# Designing a minibinder against human CD48

The target is the human CD48 antigen: QGHLVHMTVVSGSNVTLNISESLPENYKQLTWFYTFDQKIVEWDSRKSKYFESKFKGRVRLDPQSGALYISKVQKEDNSTYIMRVLKKTGNEQEWKIKLQVLDPVPKPVIKIEKIEDMDDNCYLKLSCVIPGESVNYTWYGDKRPFPKELQNSVLETTLMPHNYSRCYTCQVSNSVSSKNGTVCLSPPCTLARS

The starting minibinder is: MKYFFQLPGEPPRGSDDADDLRIRRDDDTVTVTFDGEEYEFPKDEWEVKQAHIITDDGDESIFVYATRR

A model of the two together, with the target as the first chain:
């Protein structure tokens, strides 16, 4: 029986590869594999043997739970990991975990692309600039986040005196990290004086 | 500190040199000089505004723009 669990973590973190099911109580061997056939560690009912691999010094097995602790994960640790248990009956059981390691998002820089007053309103265009990557964008003003339809790398909005903000924050995120950049205008656009 | 000037309908232009941006306010006209070029804004048609911009990293800018009345 094989089933695949997905885990996503940020690079540089410590991760635990853990099986959601309880292990058989009387198994005689437990082995963790990297890339299908590369042994990491094997427990034989008495002791754990750690194999020569890129994981040397970075892994620890808990034979009671079967958990594999990996320190300071790197993007090169992206892989499918297999835990194989040999039961005393002679039967084997496997569990698979796909580990994805992502870099943290970069800190964004906000640029003011345009400010334009129109009667009592202020048109404001801000861009949230990062190196290259596909991230999620969330914009905040002083009081609350902007509406969901405005959540793009560019905030383009018309502000009225009752809903202006002094400061604007762009948050960038992926599934494992987030970073903010903030810009403040003094006076605010709708209250600017010559 | 950076200095920005935005003409109507155009993207802002920036400079690191305070001497590149000057504002002279006369009775009838505001004159902005940016990078040696002069721009006149009659007060009955235009309002020349400025904003002080501060980022969370402590960077500061002056942003000058003109708005039709």
């Amino acid at each position: 029986q094989g089933h695949l669990v997905h885990m996503t973590v940020v690079s540089g973190s410590n991760v635990t590869l853990n099986i959601s099911e309880s292990l058989p109580e009387n198994y005689k061997q437990l082995t963790w594999f990297y890339t299908f056939d590369q042994k990491i560690v094997e427990w034989d009912s008495r002791k754990s043997k750690y194999f020569e691999s890129k994981f040397k010094g970075r892994v620890r097995l808990d034979p009671q739970s079967g958990a594999l602790y990996i320190s300071k994960v790197q993007k090169e640790d992206n892989s499918t990991y297999i835990m194989r248990v040999l039961k005393k009956t002679g039967n084997e059981q496997e569990w698979k975990i796909k580990l994805q390691v992502l870099d943290p998002v970069p800190k964004p820089v906000i640029k003011i692309e345009k400010i334009e007053d129109m009667d009592d309103n202020c048109y404001l265009k801000l861009s949230c600039v990062i190196p290259g990557e596909s991230v999620n964008y969330t914009w905040y003003g002083d009081k609350r986040p902007f509406p969901k339809e405005l959540q793009n790398s560019v905030l383009e909005t018309t502000l009225m005196p009752h809903n202006y903000s002094r400061c604007y924050t762009c948050q960038v995120s992926n599934s494992v990290s987030s970073k903010n950049g903030t810009v403040c205008l003094s006076p605010p656009c709708t209250l600017a004086r010559s | 500190m950076k200095y920005f000037f935005q003409l109507p309908g155009e993207p802002p232009r920036g400079s690191d040199d305070a001497d590149d941006l000057r504002i002279r306010r006369d009775d009838d006209t505001v004159t902005v000089t940016f990078d040696g070029e002069e721009y006149e804004f009659p007060k009955d048609e235009w309002e020349v505004k400025q904003a002080h911009i501060i980022t969370d990293d402590g960077d500061e800018s002056i942003f000058v723009y003109a708005t039709r009345r």

All structures and binding effects described here are predicted by a model, and none is an experimental result.

Step 1. The swap I53V shortens a side chain in the binder's sixth strand, where Ile53 rests against the target's Ile112. Predicted affinity decreases, and the starting design remains the running best. Val53 still reaches Ile112 and adds the target's Leu185, while the binder's Arg25 and Glu47 come near like charges on the target, Arg193 and Asp117 respectively. The smaller side chain may fill this hydrophobic spot less well, and those repulsions could add to the cost.

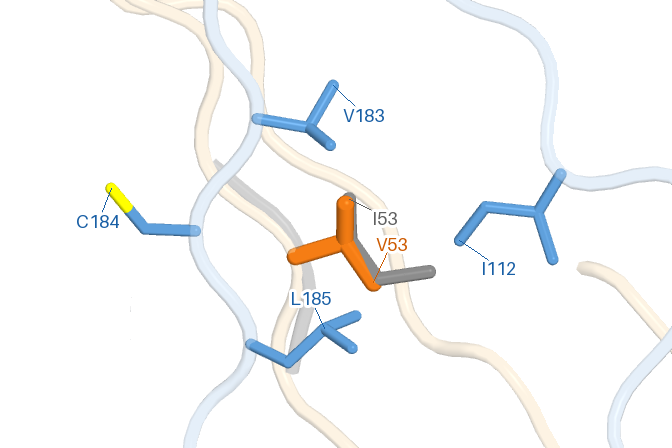
I53V with target Ile112, Val183, Cys184 and Leu185, showing the old side chain in gray, the new one in orange and the target's residues in blue. Each close-up shows one of several predicted models, with close polar atoms joined by dashes; the discussion ignores those that don't recur across predictions.

Step 2. D35L replaces an acid with a hydrophobic residue in a binder loop, where Asp35 has no lasting contact with the target. The variant comes out ahead in the prediction and becomes the running best. Leu35 makes no lasting contact either, so the interface does not explain the gain. An effect on the binder's own fold is possible.

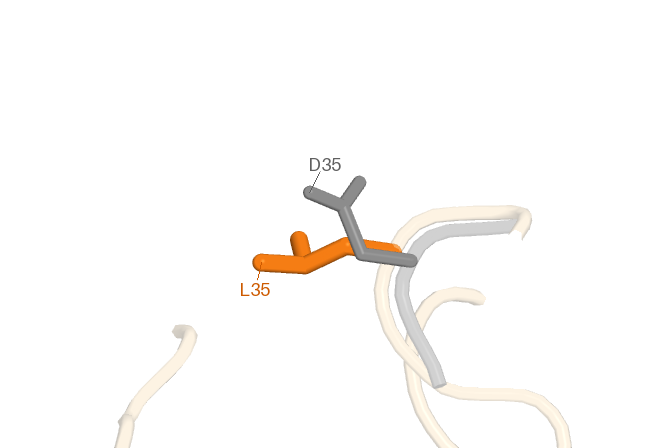
D35L, with no target residue near enough to be drawn.

Step 3. T67K puts a long, positive side chain in the seventh strand, where the binder's Thr67 lies against the target's Asp117. Predicted affinity decreases sharply, and the swap is dropped. The model can no longer place the binder with confidence. Lysine beside aspartate looks attractive on paper, but a site that accommodates a compact threonine may lack the room or geometry for that salt bridge.

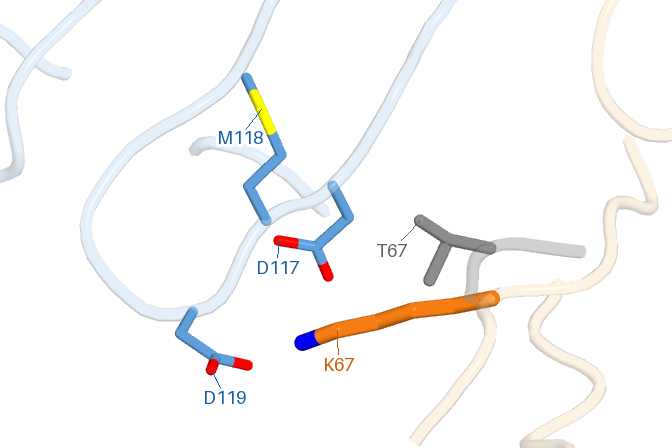
T67K with target Asp117, Met118 and Asp119.

Step 4. E47Y removes a charge from the sixth strand, where the binder's Glu47 sits near the similarly negative Asp117 of the target. The prediction is essentially unchanged, so the running best keeps glutamate. Tyr47 leans on the target's Arg193, and hydrogen bonds appear from binder Lys49, Thr67 and Arg68 to target Leu191, Asp117 and Arg193, respectively. Relieving the repulsion and adding these contacts apparently brings little net benefit.

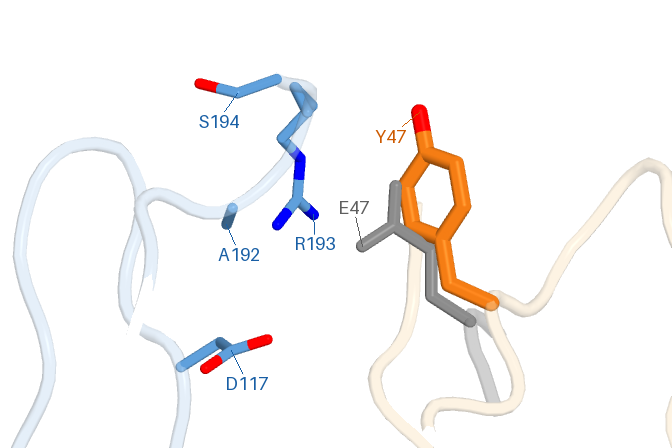
E47Y with target Asp117, Ala192, Arg193 and Ser194.

Step 5. I54T makes a sixth-strand side chain smaller and more polar. The binder's Ile54 pairs with the target's Cys184 through a backbone hydrogen bond. Predicted affinity increases slightly, and the swap joins D35L in the running best. Thr54 keeps the same bond, and like isoleucine it is beta-branched and suited to a strand. Nothing in the contacts accounts for the small gain.

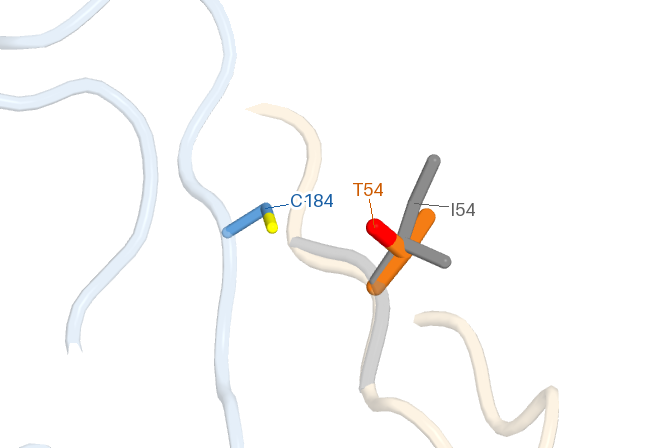
I54T beside target Cys184.

Step 6. F63Y adds a hydroxyl to the binder's Phe63, a seventh-strand ring that sits against the target's Ile112 and Ile115. This design comes out far behind in the prediction and is set aside. No reliable bound arrangement emerges, so there are no new contacts to inspect. A plausible reading is that a polar hydroxyl is unwelcome beside isoleucine side chains, which offer it no hydrogen-bond partner.

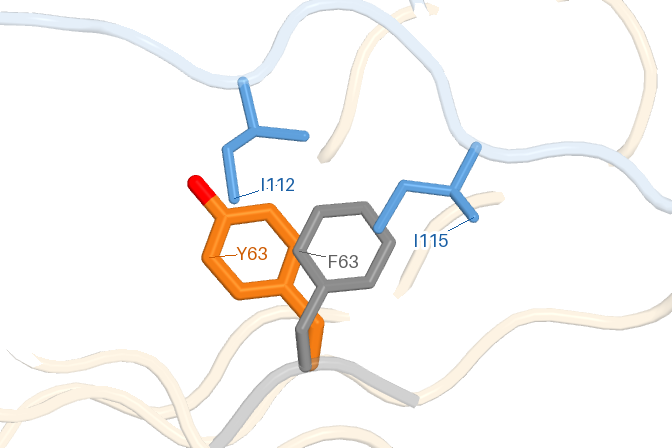
F63Y with target Ile112 and Ile115.

Step 7. D56Y places an aromatic ring in the loop after the sixth strand. Here the binder's Asp56 forms a salt bridge with target Lys107, lies against Gly181 and Thr182, and hydrogen-bonds to the Thr182 backbone through both its main chain and its side chain. There is a large decrease in predicted affinity, and Asp56 stays. The binder's position on the target becomes uncertain, perhaps because the bulky, rigid ring cannot fit where the loop approaches so closely.

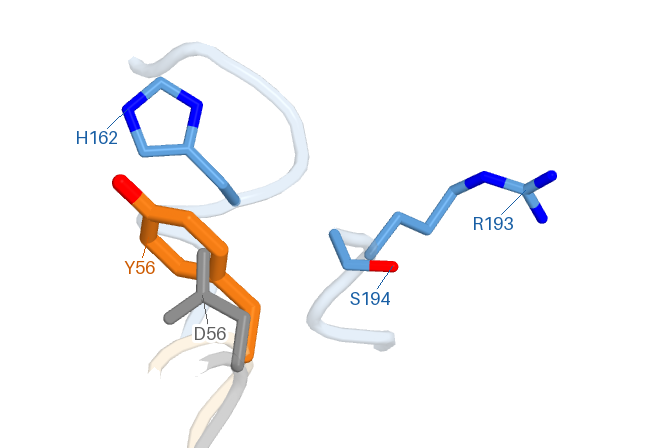
D56Y, with the old binder laid onto the new pose and target His162, Arg193 and Ser194 drawn.

Step 8. T54L exchanges the binder's Thr54, backbone-bonded to target Cys184, for leucine. Predicted affinity decreases, so threonine is retained. Leu54 preserves that bond, but contacts shift elsewhere. Binder Lys49 leaves target Ala192 and Arg193 for Thr190, binder Ala51 and Tyr65 engage target Pro188, and binder Asp57 loses its salt bridge to target Lys107. The cost may lie in this rearrangement, although the local contact does not show why leucine would cause it.

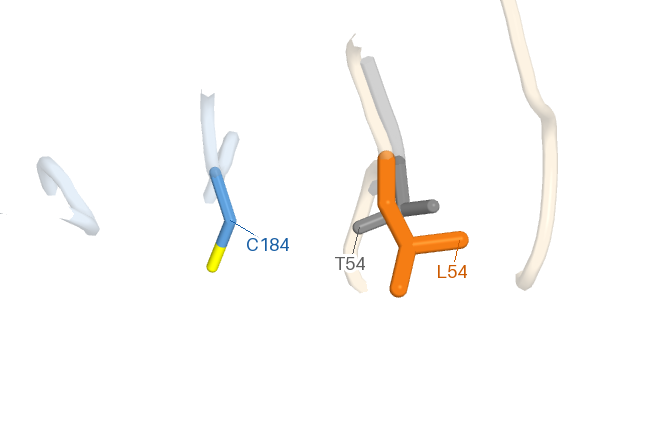
T54L beside target Cys184.

Step 9. A51L enlarges the binder's Ala51, a sixth-strand residue that only grazes the target's Ser186 and Pro187. Predicted affinity increases, and the running best now carries D35L, I54T and A51L. Leu51 settles against target Pro187 and Cys189, while binder Gln6 loses its packing with target Lys114. The longer hydrophobic side chain probably covers nonpolar surface that alanine can hardly reach.

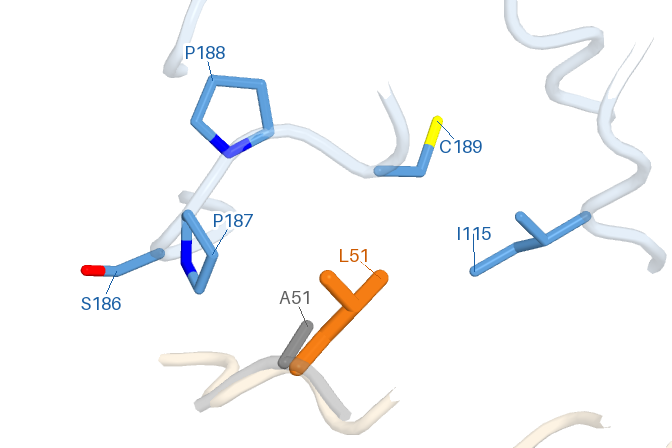
A51L with target Ile115, Ser186, Pro187, Pro188 and Cys189.

Step 10. P12G removes the ring of the binder's Pro12, a loop residue resting on target Glu113. The swap comes out behind in the prediction and is not kept. Gly12 makes a backbone hydrogen bond with Glu113, and binder Gln6 regains target Lys114, but binder Glu47 loses a salt bridge to target Arg193. The new bond seems not to repay the loss of proline's packing and rigidity, since a flexible loop costs more to order on binding.

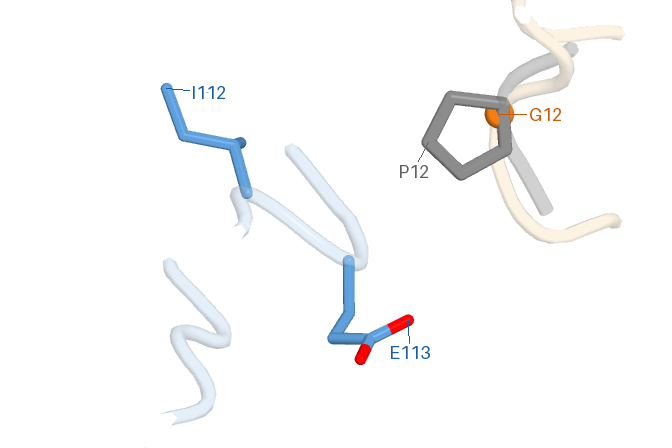
P12G with target Ile112 and Glu113.

Step 11. D56Y is now made with Leu51 in place. As before, the binder's Asp56 pairs its charge with target Lys107, touches Gly181 and hydrogen-bonds to Thr182. The design comes out far behind in the prediction, leaving the running best unchanged. Again the model finds no convincing placement, which suggests that added packing at position 51 cannot make up for a tyrosine in this loop.

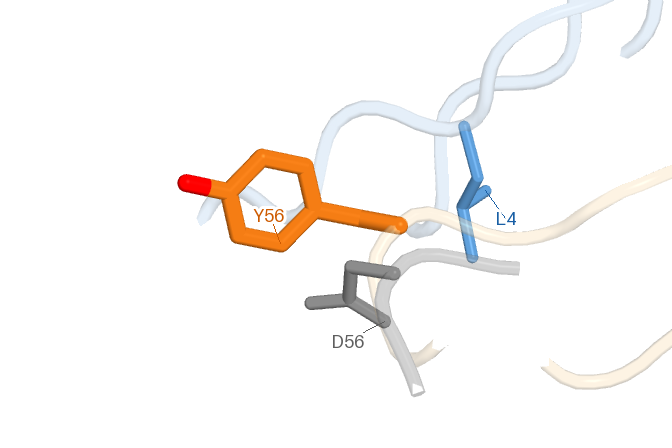
D56Y, with the old binder superimposed on the new pose and target Leu4 drawn.

Step 12. T54M puts a long, flexible side chain where the binder's Thr54 pairs with the backbone of target Cys184. Predicted affinity holds about level, and Thr54 stays. Met54 keeps the backbone bond, while binder Glu47 loses both its salt bridge to target Arg193 and its unfavorable approach to Asp117. With methionine matching threonine and leucine trailing it, neither size nor polarity alone explains this position, whose role appears to lie mainly in the backbone.

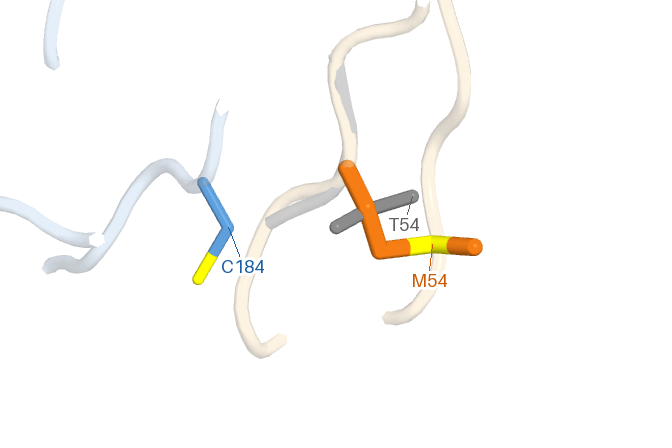
T54M beside target Cys184.

Step 13. F63Y is tried on the Leu51 design, where the binder's Phe63 still covers target Ile112 and Ile115. Predicted affinity decreases, less steeply than in step 6, and phenylalanine is retained. This time Tyr63 is seen against both isoleucines. Binder Gln6 and Arg25 pick up target Lys114 and Ser194, respectively, and the salt bridge from binder Glu47 to target Arg193 is lost. The ring evidently can fit, so the likelier penalty is a hydroxyl in nonpolar surroundings.

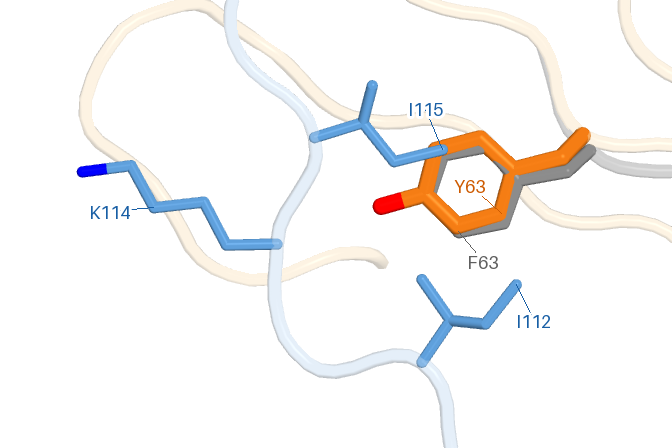
F63Y with target Ile112, Lys114 and Ile115.

Step 14. Q50M substitutes a nonpolar side chain of similar length for the binder's Gln50, which just brushes target Pro187 from the sixth strand. The prediction shows no real difference, and the swap is not carried forward. Met50 touches Pro187 just as lightly, while binder Leu51 shifts from target Pro187 to Leu185. Position 50 probably has too little contact for this change in chemistry to matter.

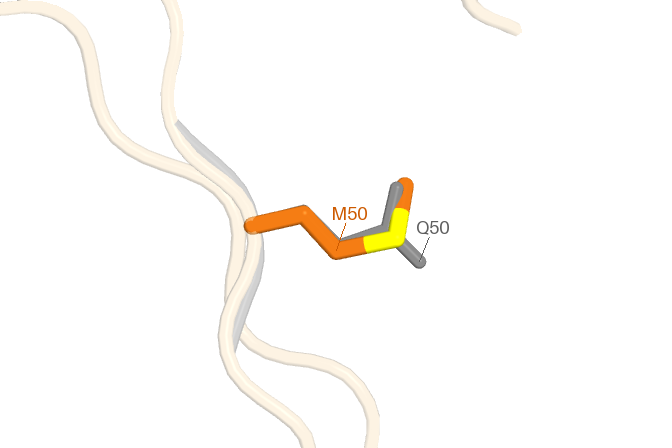
Q50M, with no target residue close enough to be shown.

Step 15. D56L puts an uncharged, branched side chain in place of the binder's Asp56, with its salt bridge to target Lys107, its packing against Gly181 and Thr182, and its hydrogen bonds to Thr182. Predicted affinity is about the same, and the running best keeps aspartate. Leu56 retains only the packing against Thr182. Elsewhere, binder Gln50 gains a backbone bond to target Arg193, and binder Ile53 and Arg25 reach target Val183 and Ser194, respectively. Binder Glu47 loses target Arg193, and binder Leu51 loses target Pro187. Aspartate's polar contacts thus seem replaceable, perhaps with help from the new ones, which points to size or shape as tyrosine's problem.

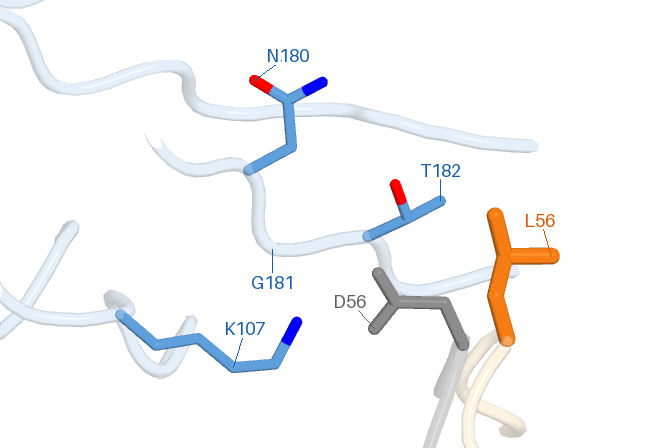
D56L with target Lys107, Asn180, Gly181 and Thr182.

The best design overall carries D35L, I54T and A51L. It comes out far ahead of the start in the prediction, and its interface is modelled with moderate confidence. Its sequence is: MKYFFQLPGEPPRGSDDADDLRIRRDDDTVTVTFLGEEYEFPKDEWEVKQLHITTDDGDESIFVYATRR

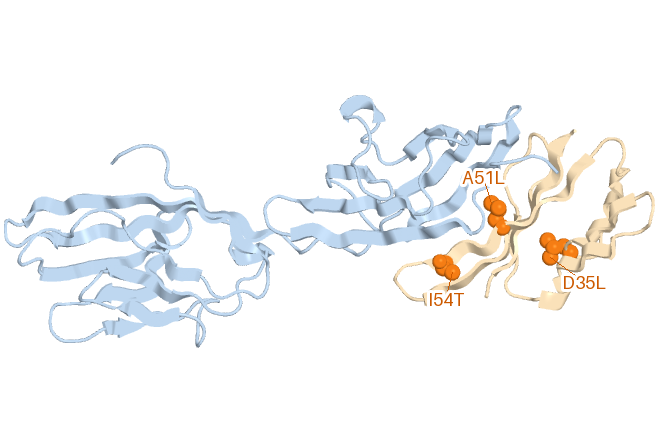
The whole final complex, with the target in pale blue, the binder in pale orange and the side chains that differ from the start as orange spheres.

Against CD48, the predictions favor a binder that pairs its backbone with the target's strand, joining binder His52, Thr54 and Asp56 to target Ser186, Cys184 and Thr182. Beside that pairing they favor hydrophobic side chains: leucine over alanine at binder position 51 against target Pro187 and Cys189, isoleucine over valine at 53 against Ile112, and phenylalanine at 63 against Ile112 and Ile115. Binder Lys49 and Tyr65 engage target Asp117, and binder Asp57 pairs with target Lys107, though no swap tests these positions.

Elsewhere on the binder, the predictions accept threonine or methionine at 54 and aspartate or leucine at 56. They favor keeping proline at 12 and a compact threonine at 67, and they prefer leucine at 35 for reasons the contacts leave open. The changes to avoid on this evidence are tyrosine at 56 or 63 and lysine at 67 above all, followed by valine at 53, leucine at 54 and glycine at 12.